Designing a minibinder against an arginine-rich site on a DUF2087 protein

The chemical problem at this site is that arginines crowd its helices, strands and loops, interspersed with acidic residues and only a little hydrophobic surface. A binder has to repay the cost of stripping water from those charged groups. The target was a DUF2087 domain-containing protein from Nocardioides, and the binder had 63 residues. Every structure and outcome here reflects a prediction of the interface, not a lab result.

Target sequence: MTRHRDFKRLVRARMARTGEPYTVARAAIEQQAPPSGTPSPGSADQTAYDAARRDQLRLVGRLFTDGRLAQIPAKRKTRAAALLEVLSRFEPGRIYTEAQVNEILLSVHEDFAYLRRELVNYRYLERADGRYRVVEQVPTRAPIERQEIPDWEAFWLPAFLEGRAGAESVAGPLGGSAVR

Starting binder: GLTPAERRELRRMLRELRRIAERGDVDAFYAFRHELQKRFDGNSAALDIIDAAVNAGLEILSQ

Initially, the binder's second helix laid Val26, Tyr30, Arg33 and His34 against target Ile144, Arg76, Asn121 and Tyr114, respectively. Binder Asp27, Asp41, Asp48 and Asp51 paired with target arginines. Each variant was built on the current lead and compared with it.

1. Bearing N55E/L58P, the binder was predicted to bind more strongly. In its C-terminal loop, Pro58 rested against target Glu145, which leucine had only grazed, while position 55 had no lasting contact before or after. Contacts also rearranged elsewhere, and neither change was tested alone. Both were carried forward.

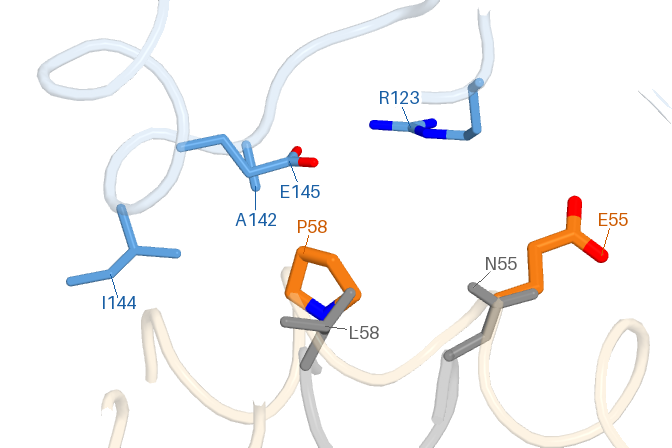
L58P and N55E near target Arg123, Ala142, Ile144 and Glu145, with old side chains gray, new ones orange and target residues blue. These views use one predicted model apiece and draw its polar contacts as dashes; the text goes by what most predictions agree on, which may be fewer bonds.

2. H34K/D48R was expected to lower affinity sharply. Binder His34 had lain against target Tyr114 and hydrogen-bonded to Arg117, whereas lysine met Asn121 in a different pose. Binder Arg48 lost the aspartate's hold on target Ala128 and the Asp129 backbone. Extra positive charge plausibly suited this arginine-rich surface poorly.

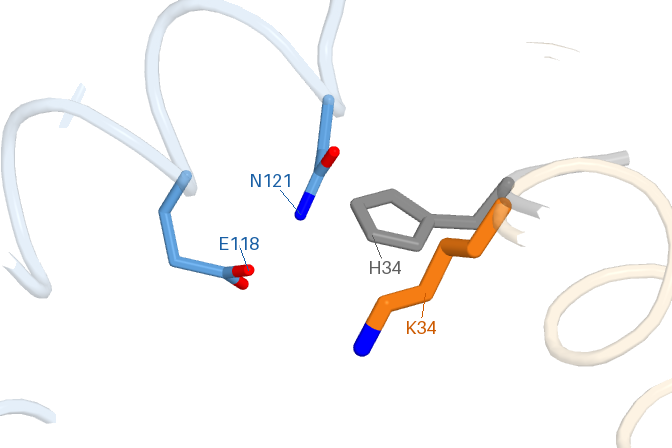
H34K with target Glu118 and Asn121, the old binder overlaid on the new pose.

3. Incorporating Y30W/Q37S reduced predicted affinity. Binder Trp30 kept tyrosine's contact with target Arg76 and added Glu145, while Ser37 touched target Arg117 but lacked glutamine's hydrogen bond to Asn121. The pose shifted, and either the bulkier ring or the shorter polar side chain could have been responsible.

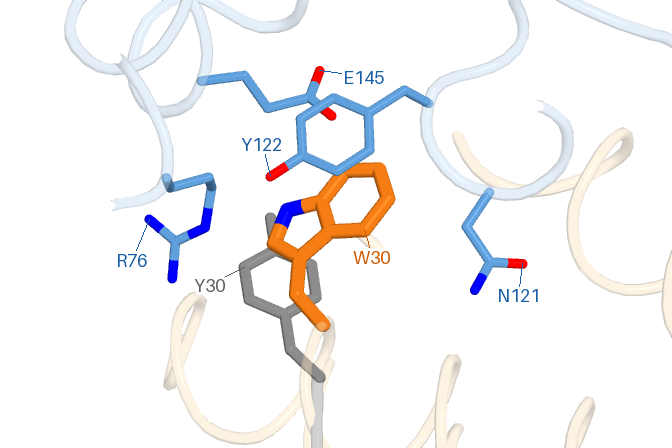
Y30W among target Arg76, Asn121, Tyr122 and Glu145.

4. With V54K, the binder was modelled as binding more strongly. Neither residue at this loop position held a steady target contact, so any benefit was probably indirect. Binder Asp27 regained a salt bridge to target Arg76, lost in variant 1, and binder Tyr30 gained a backbone hydrogen bond with target Asn121. Lys54 joined the current lead.

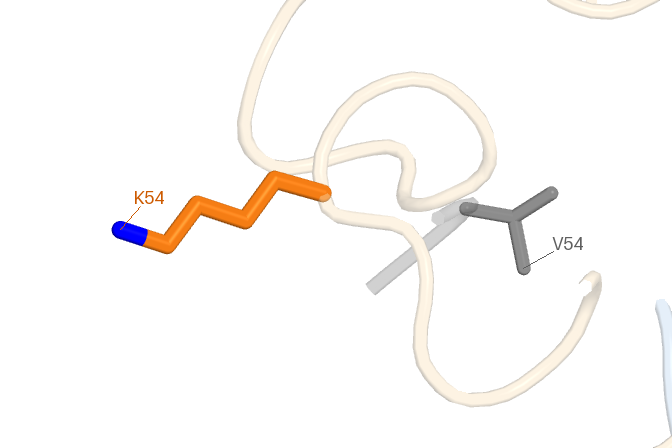
V54K, the old binder overlaid on the new pose, with no target residue close enough to draw.

5. D41E/D48R was expected to weaken binding greatly. Binder Glu41 preserved the aspartate's salt bridges to target Arg116 and Arg117. At binder position 48, a hydrogen bond to the backbone of target Asp129 became a salt bridge with that residue. These seemingly reasonable contacts do not explain the loss, although D48R had now featured in both large setbacks.

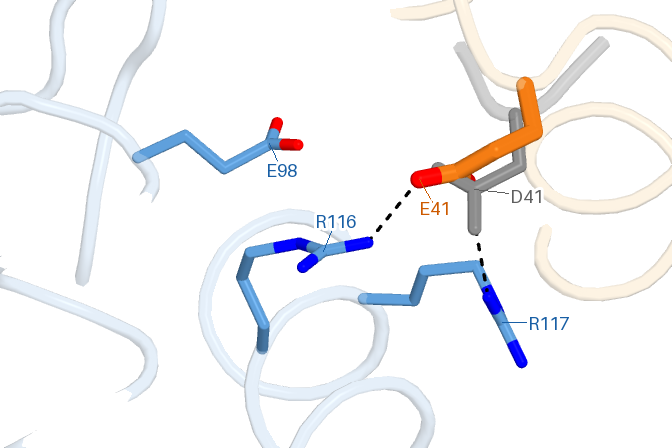
D41E beside target Glu98, Arg116 and Arg117.

6. Introducing A31S/R33H cut computed affinity steeply. Binder Ala31 had merely brushed target Arg76, and serine made no lasting contact. Binder Arg33 had hydrogen-bonded to the backbone and side chain of target Asn121, which histidine hardly reached. Losing arginine's length and hydrogen-bond donors seems the likelier cause, though it was not isolated.

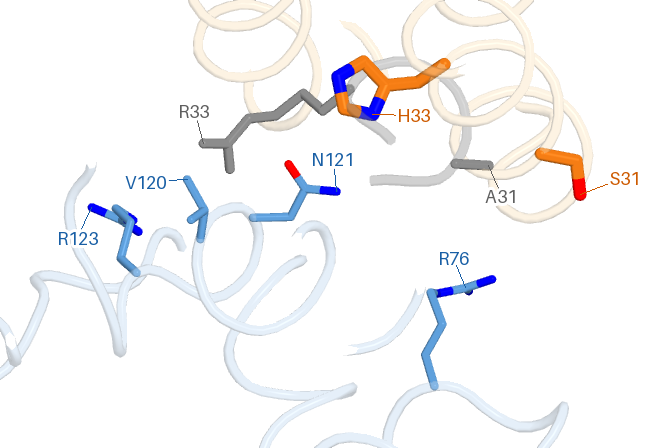
R33H and A31S with target Arg76, Val120, Asn121 and Arg123.

7. Carrying K38D, the binder was predicted to bind far less strongly. Binder Lys38 had lain against target Arg117 despite their like charges, and aspartate formed a salt bridge there. However, binder Tyr30 lost its backbone hydrogen bond with target Asn121 and its packing against Tyr122. The new pair may have drawn the helix out of its better seating.

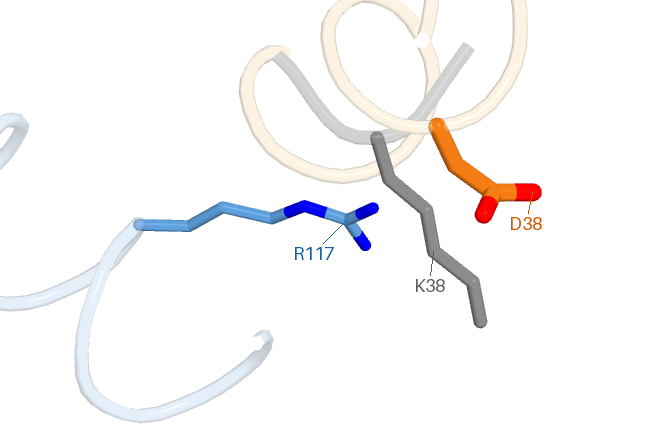
K38D beside target Arg117.

8. Q37E was expected to lower affinity substantially. Binder Gln37 had hydrogen-bonded to the backbone of target Arg117 and touched Val120. Glutamate gave up both while gaining a salt bridge to target Arg127. It has nearly glutamine's shape but cannot donate a hydrogen bond, suggesting that the amide was worth more than the charge.

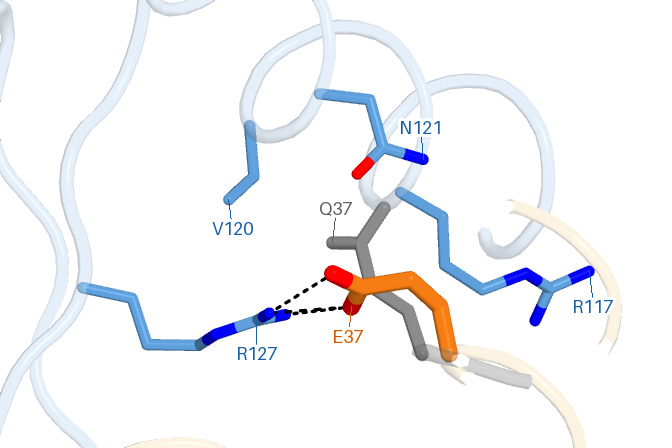
Q37E among target Arg117, Val120, Asn121 and Arg127.

9. Incorporating K38M/L47A reduced predicted affinity drastically. Binder Lys38 and Leu47 had rested against target Arg117 and Arg127, respectively. The variant could not be placed reliably on the target, leaving no new contacts to interpret and no way to divide the blame.

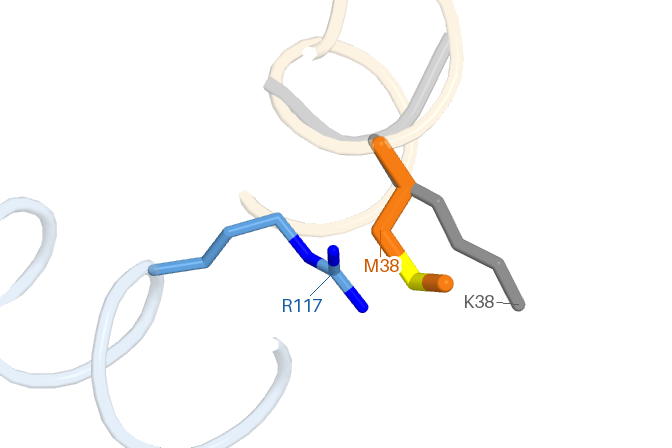
K38M near target Arg117, the variant overlaid on the earlier design's pose.

10. Bearing L61H, the binder had about the same modelled binding strength. Its Leu61 had only skimmed target Ala142, Ile144 and Glu145, and histidine found no steady partner. That peripheral contact apparently contributed little, and the current lead stayed.

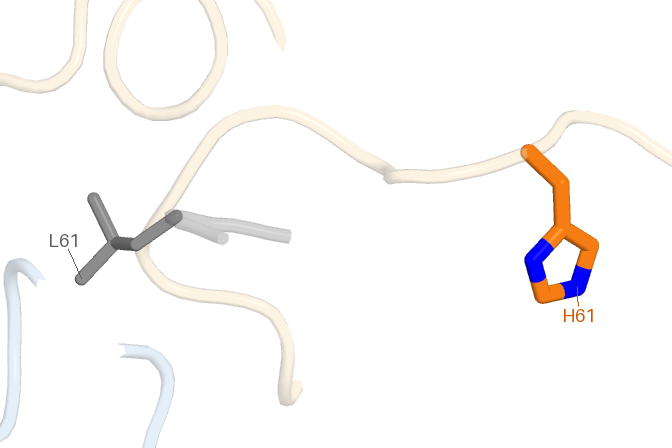
L61H, the old binder overlaid on the new pose, with no target residue near enough to show.

11. L61I was expected to leave affinity essentially intact. Of the leucine's faint contacts, binder Ile61 retained only target Ile144, again suggesting a tolerant position. Leucine was kept.

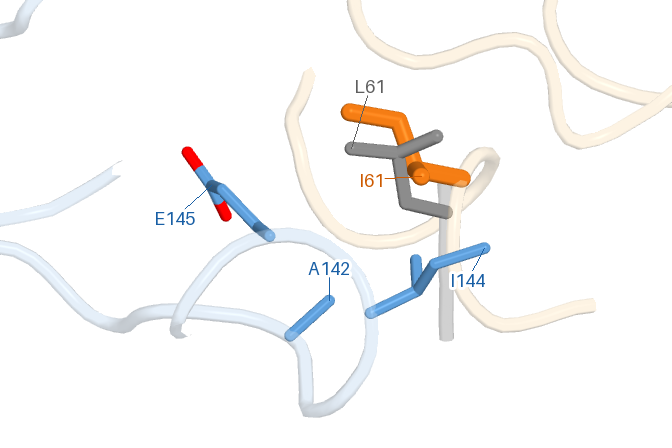
L61I near target Ala142, Ile144 and Glu145.

12. Introducing L47Q lowered computed affinity. Both side chains, on the binder's third helix, lay against target Arg127, but leucine is probably the better match for arginine's aliphatic stem. Farther away, binder Tyr30 also lost its hydrogen bond to target Arg141.

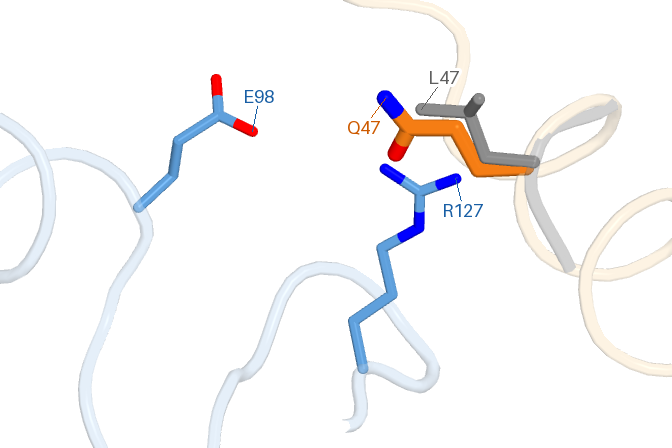
L47Q with target Glu98 and Arg127.

13. With E6D, the binder was predicted to bind more tightly. Neither acid at this first-helix position engaged the target steadily. Binder Leu61 settled against target Ile144, but that hardly explains the gain, given how tolerant position 61 had been. Asp6 was carried into the current lead.

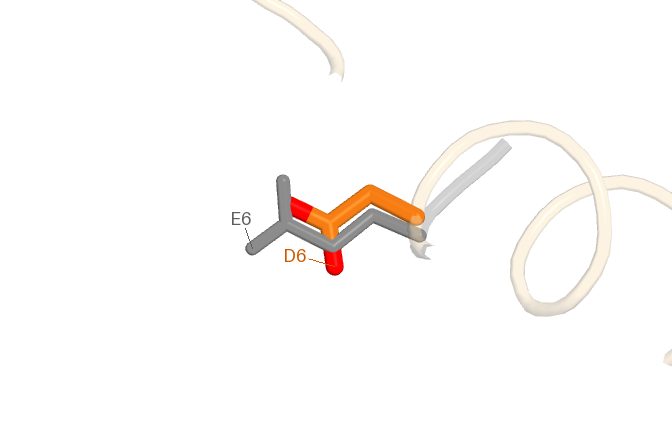
E6D, with no target residue close enough to draw.

14. D48Y/G57D was expected to lower affinity. Binder Tyr48 forfeited the aspartate's hydrogen bond to the backbone of target Asp129 and found no replacement. Loop position 57 had no steady partner as either residue. Binder Asp41 also lost its salt bridge to target Arg117, and either change could have contributed.

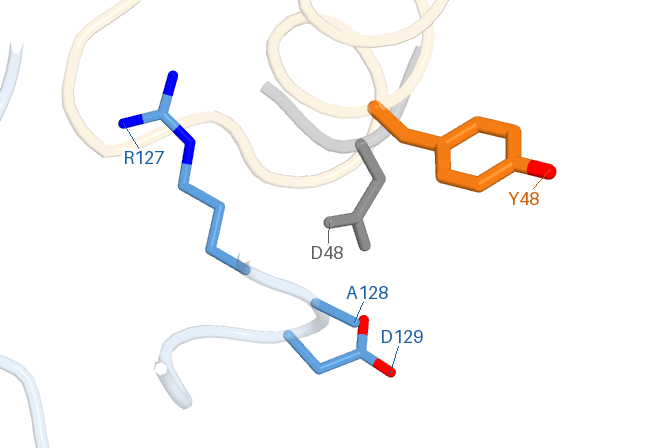
D48Y near target Arg127, Ala128 and Asp129.

15. Incorporating V26T/D27P reduced predicted affinity severely. Binder Thr26 kept valine's contact with target Glu145 but lost the hydrophobic Ile144. Binder Pro27 still touched target Arg76, without the salt bridge. Either loss might have loosened this end of the second helix.

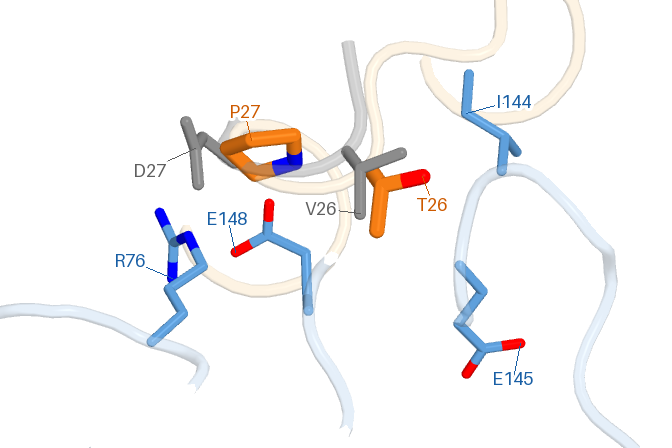
V26T and D27P with target Arg76, Ile144, Glu145 and Glu148.

16. Bearing Y30S, the binder was modelled as binding much more weakly. Its Tyr30 had nestled among target Arg76, Asn121, Tyr122 and Glu145, hydrogen-bonding to Arg141 and Glu145. Serine only grazed target Glu118, and the pose shifted. A hydroxyl apparently could not serve without the ring to fill the space and position it.

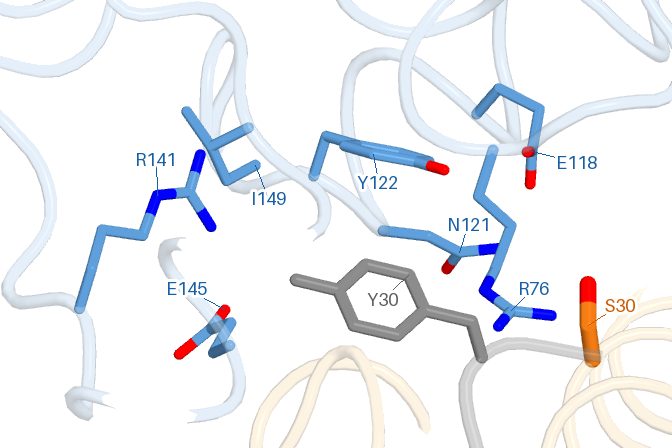
Y30S among target Arg76, Glu118, Asn121, Tyr122, Arg141, Glu145 and Ile149.

17. G57E was expected to weaken binding. Neither residue contacted the target steadily, yet binder Pro58 left target Arg123, and binder Gln37 lost target Val120 and Arg127. Glycine may allow a loop conformation that the acids disfavor, which would also fit variant 14.

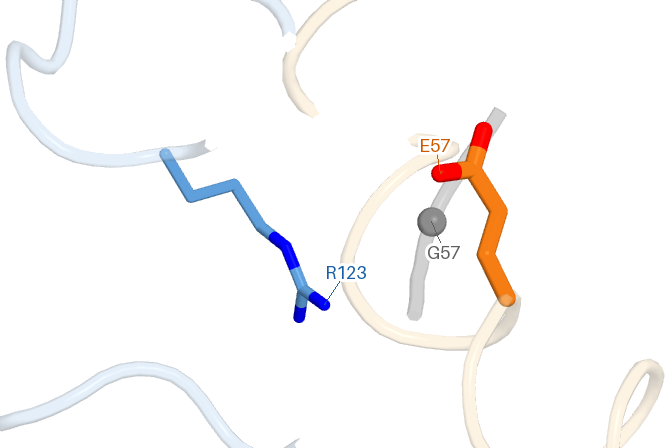
G57E near target Arg123.

18. Introducing H34D/P58L brought a large drop in computed affinity. Binder His34 had hydrogen-bonded to target Arg117 and Glu118, whereas aspartate paired with the arginine but sat near the like-charged glutamate. Binder position 58 moved from target Arg123 to Glu145. Together with variant 2, this suggests that either full charge fits poorly at position 34, though neither was tested alone.

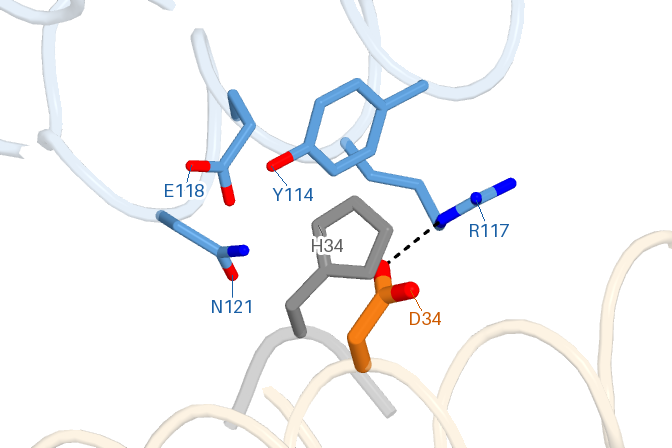
H34D among target Tyr114, Arg117, Glu118 and Asn121.

The best design overall was variant 13, carrying E6D/V54K/N55E/L58P, and it was predicted to bind far better than the start.

Final binder: GLTPADRRELRRMLRELRRIAERGDVDAFYAFRHELQKRFDGNSAALDIIDAAKEAGPEILSQ

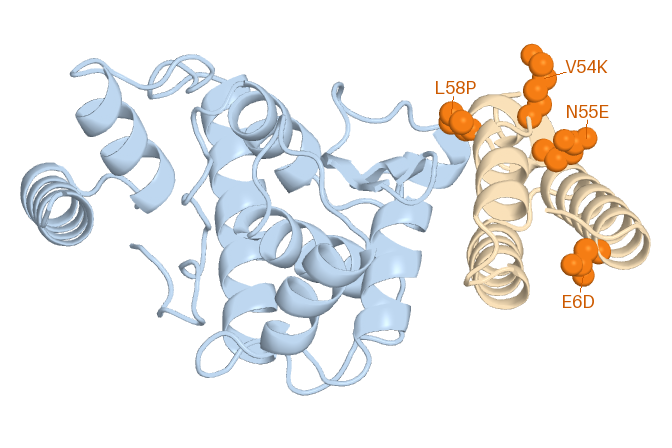
The final complex, with the target pale blue, the binder pale orange and side chains differing from the start as orange spheres.

For this target, the predictions favored preserving the binder's second helix: hydrophobic Val26, acidic Asp27, the ring and hydroxyl of Tyr30, hydrogen-bonding Arg33, His34 and Gln37, and long-chained Lys38. Beyond it, the favored design set binder Asp41 against target Arg116 and Arg117, binder Leu47 and Asp51 against target Arg127, and binder Asp48 against the target's Asp129 backbone. Among these, single changes support Tyr30, Gln37, Lys38 and Leu47, while the rest depend on paired changes or contacts alone.

The predicted gains came from outside this core, in the binder's first helix and C-terminal loop, where Gly57 was best left alone and position 61 was tolerant. The predictions disfavored shrinking Tyr30, making Leu47 polar, and every variant that replaced His34 or Asp48. They also disfavored adding an acid simply because a target arginine was nearby: at binder positions 37 and 38, the new salt bridges came with lost packing, lost hydrogen bonds and much weaker predicted binding.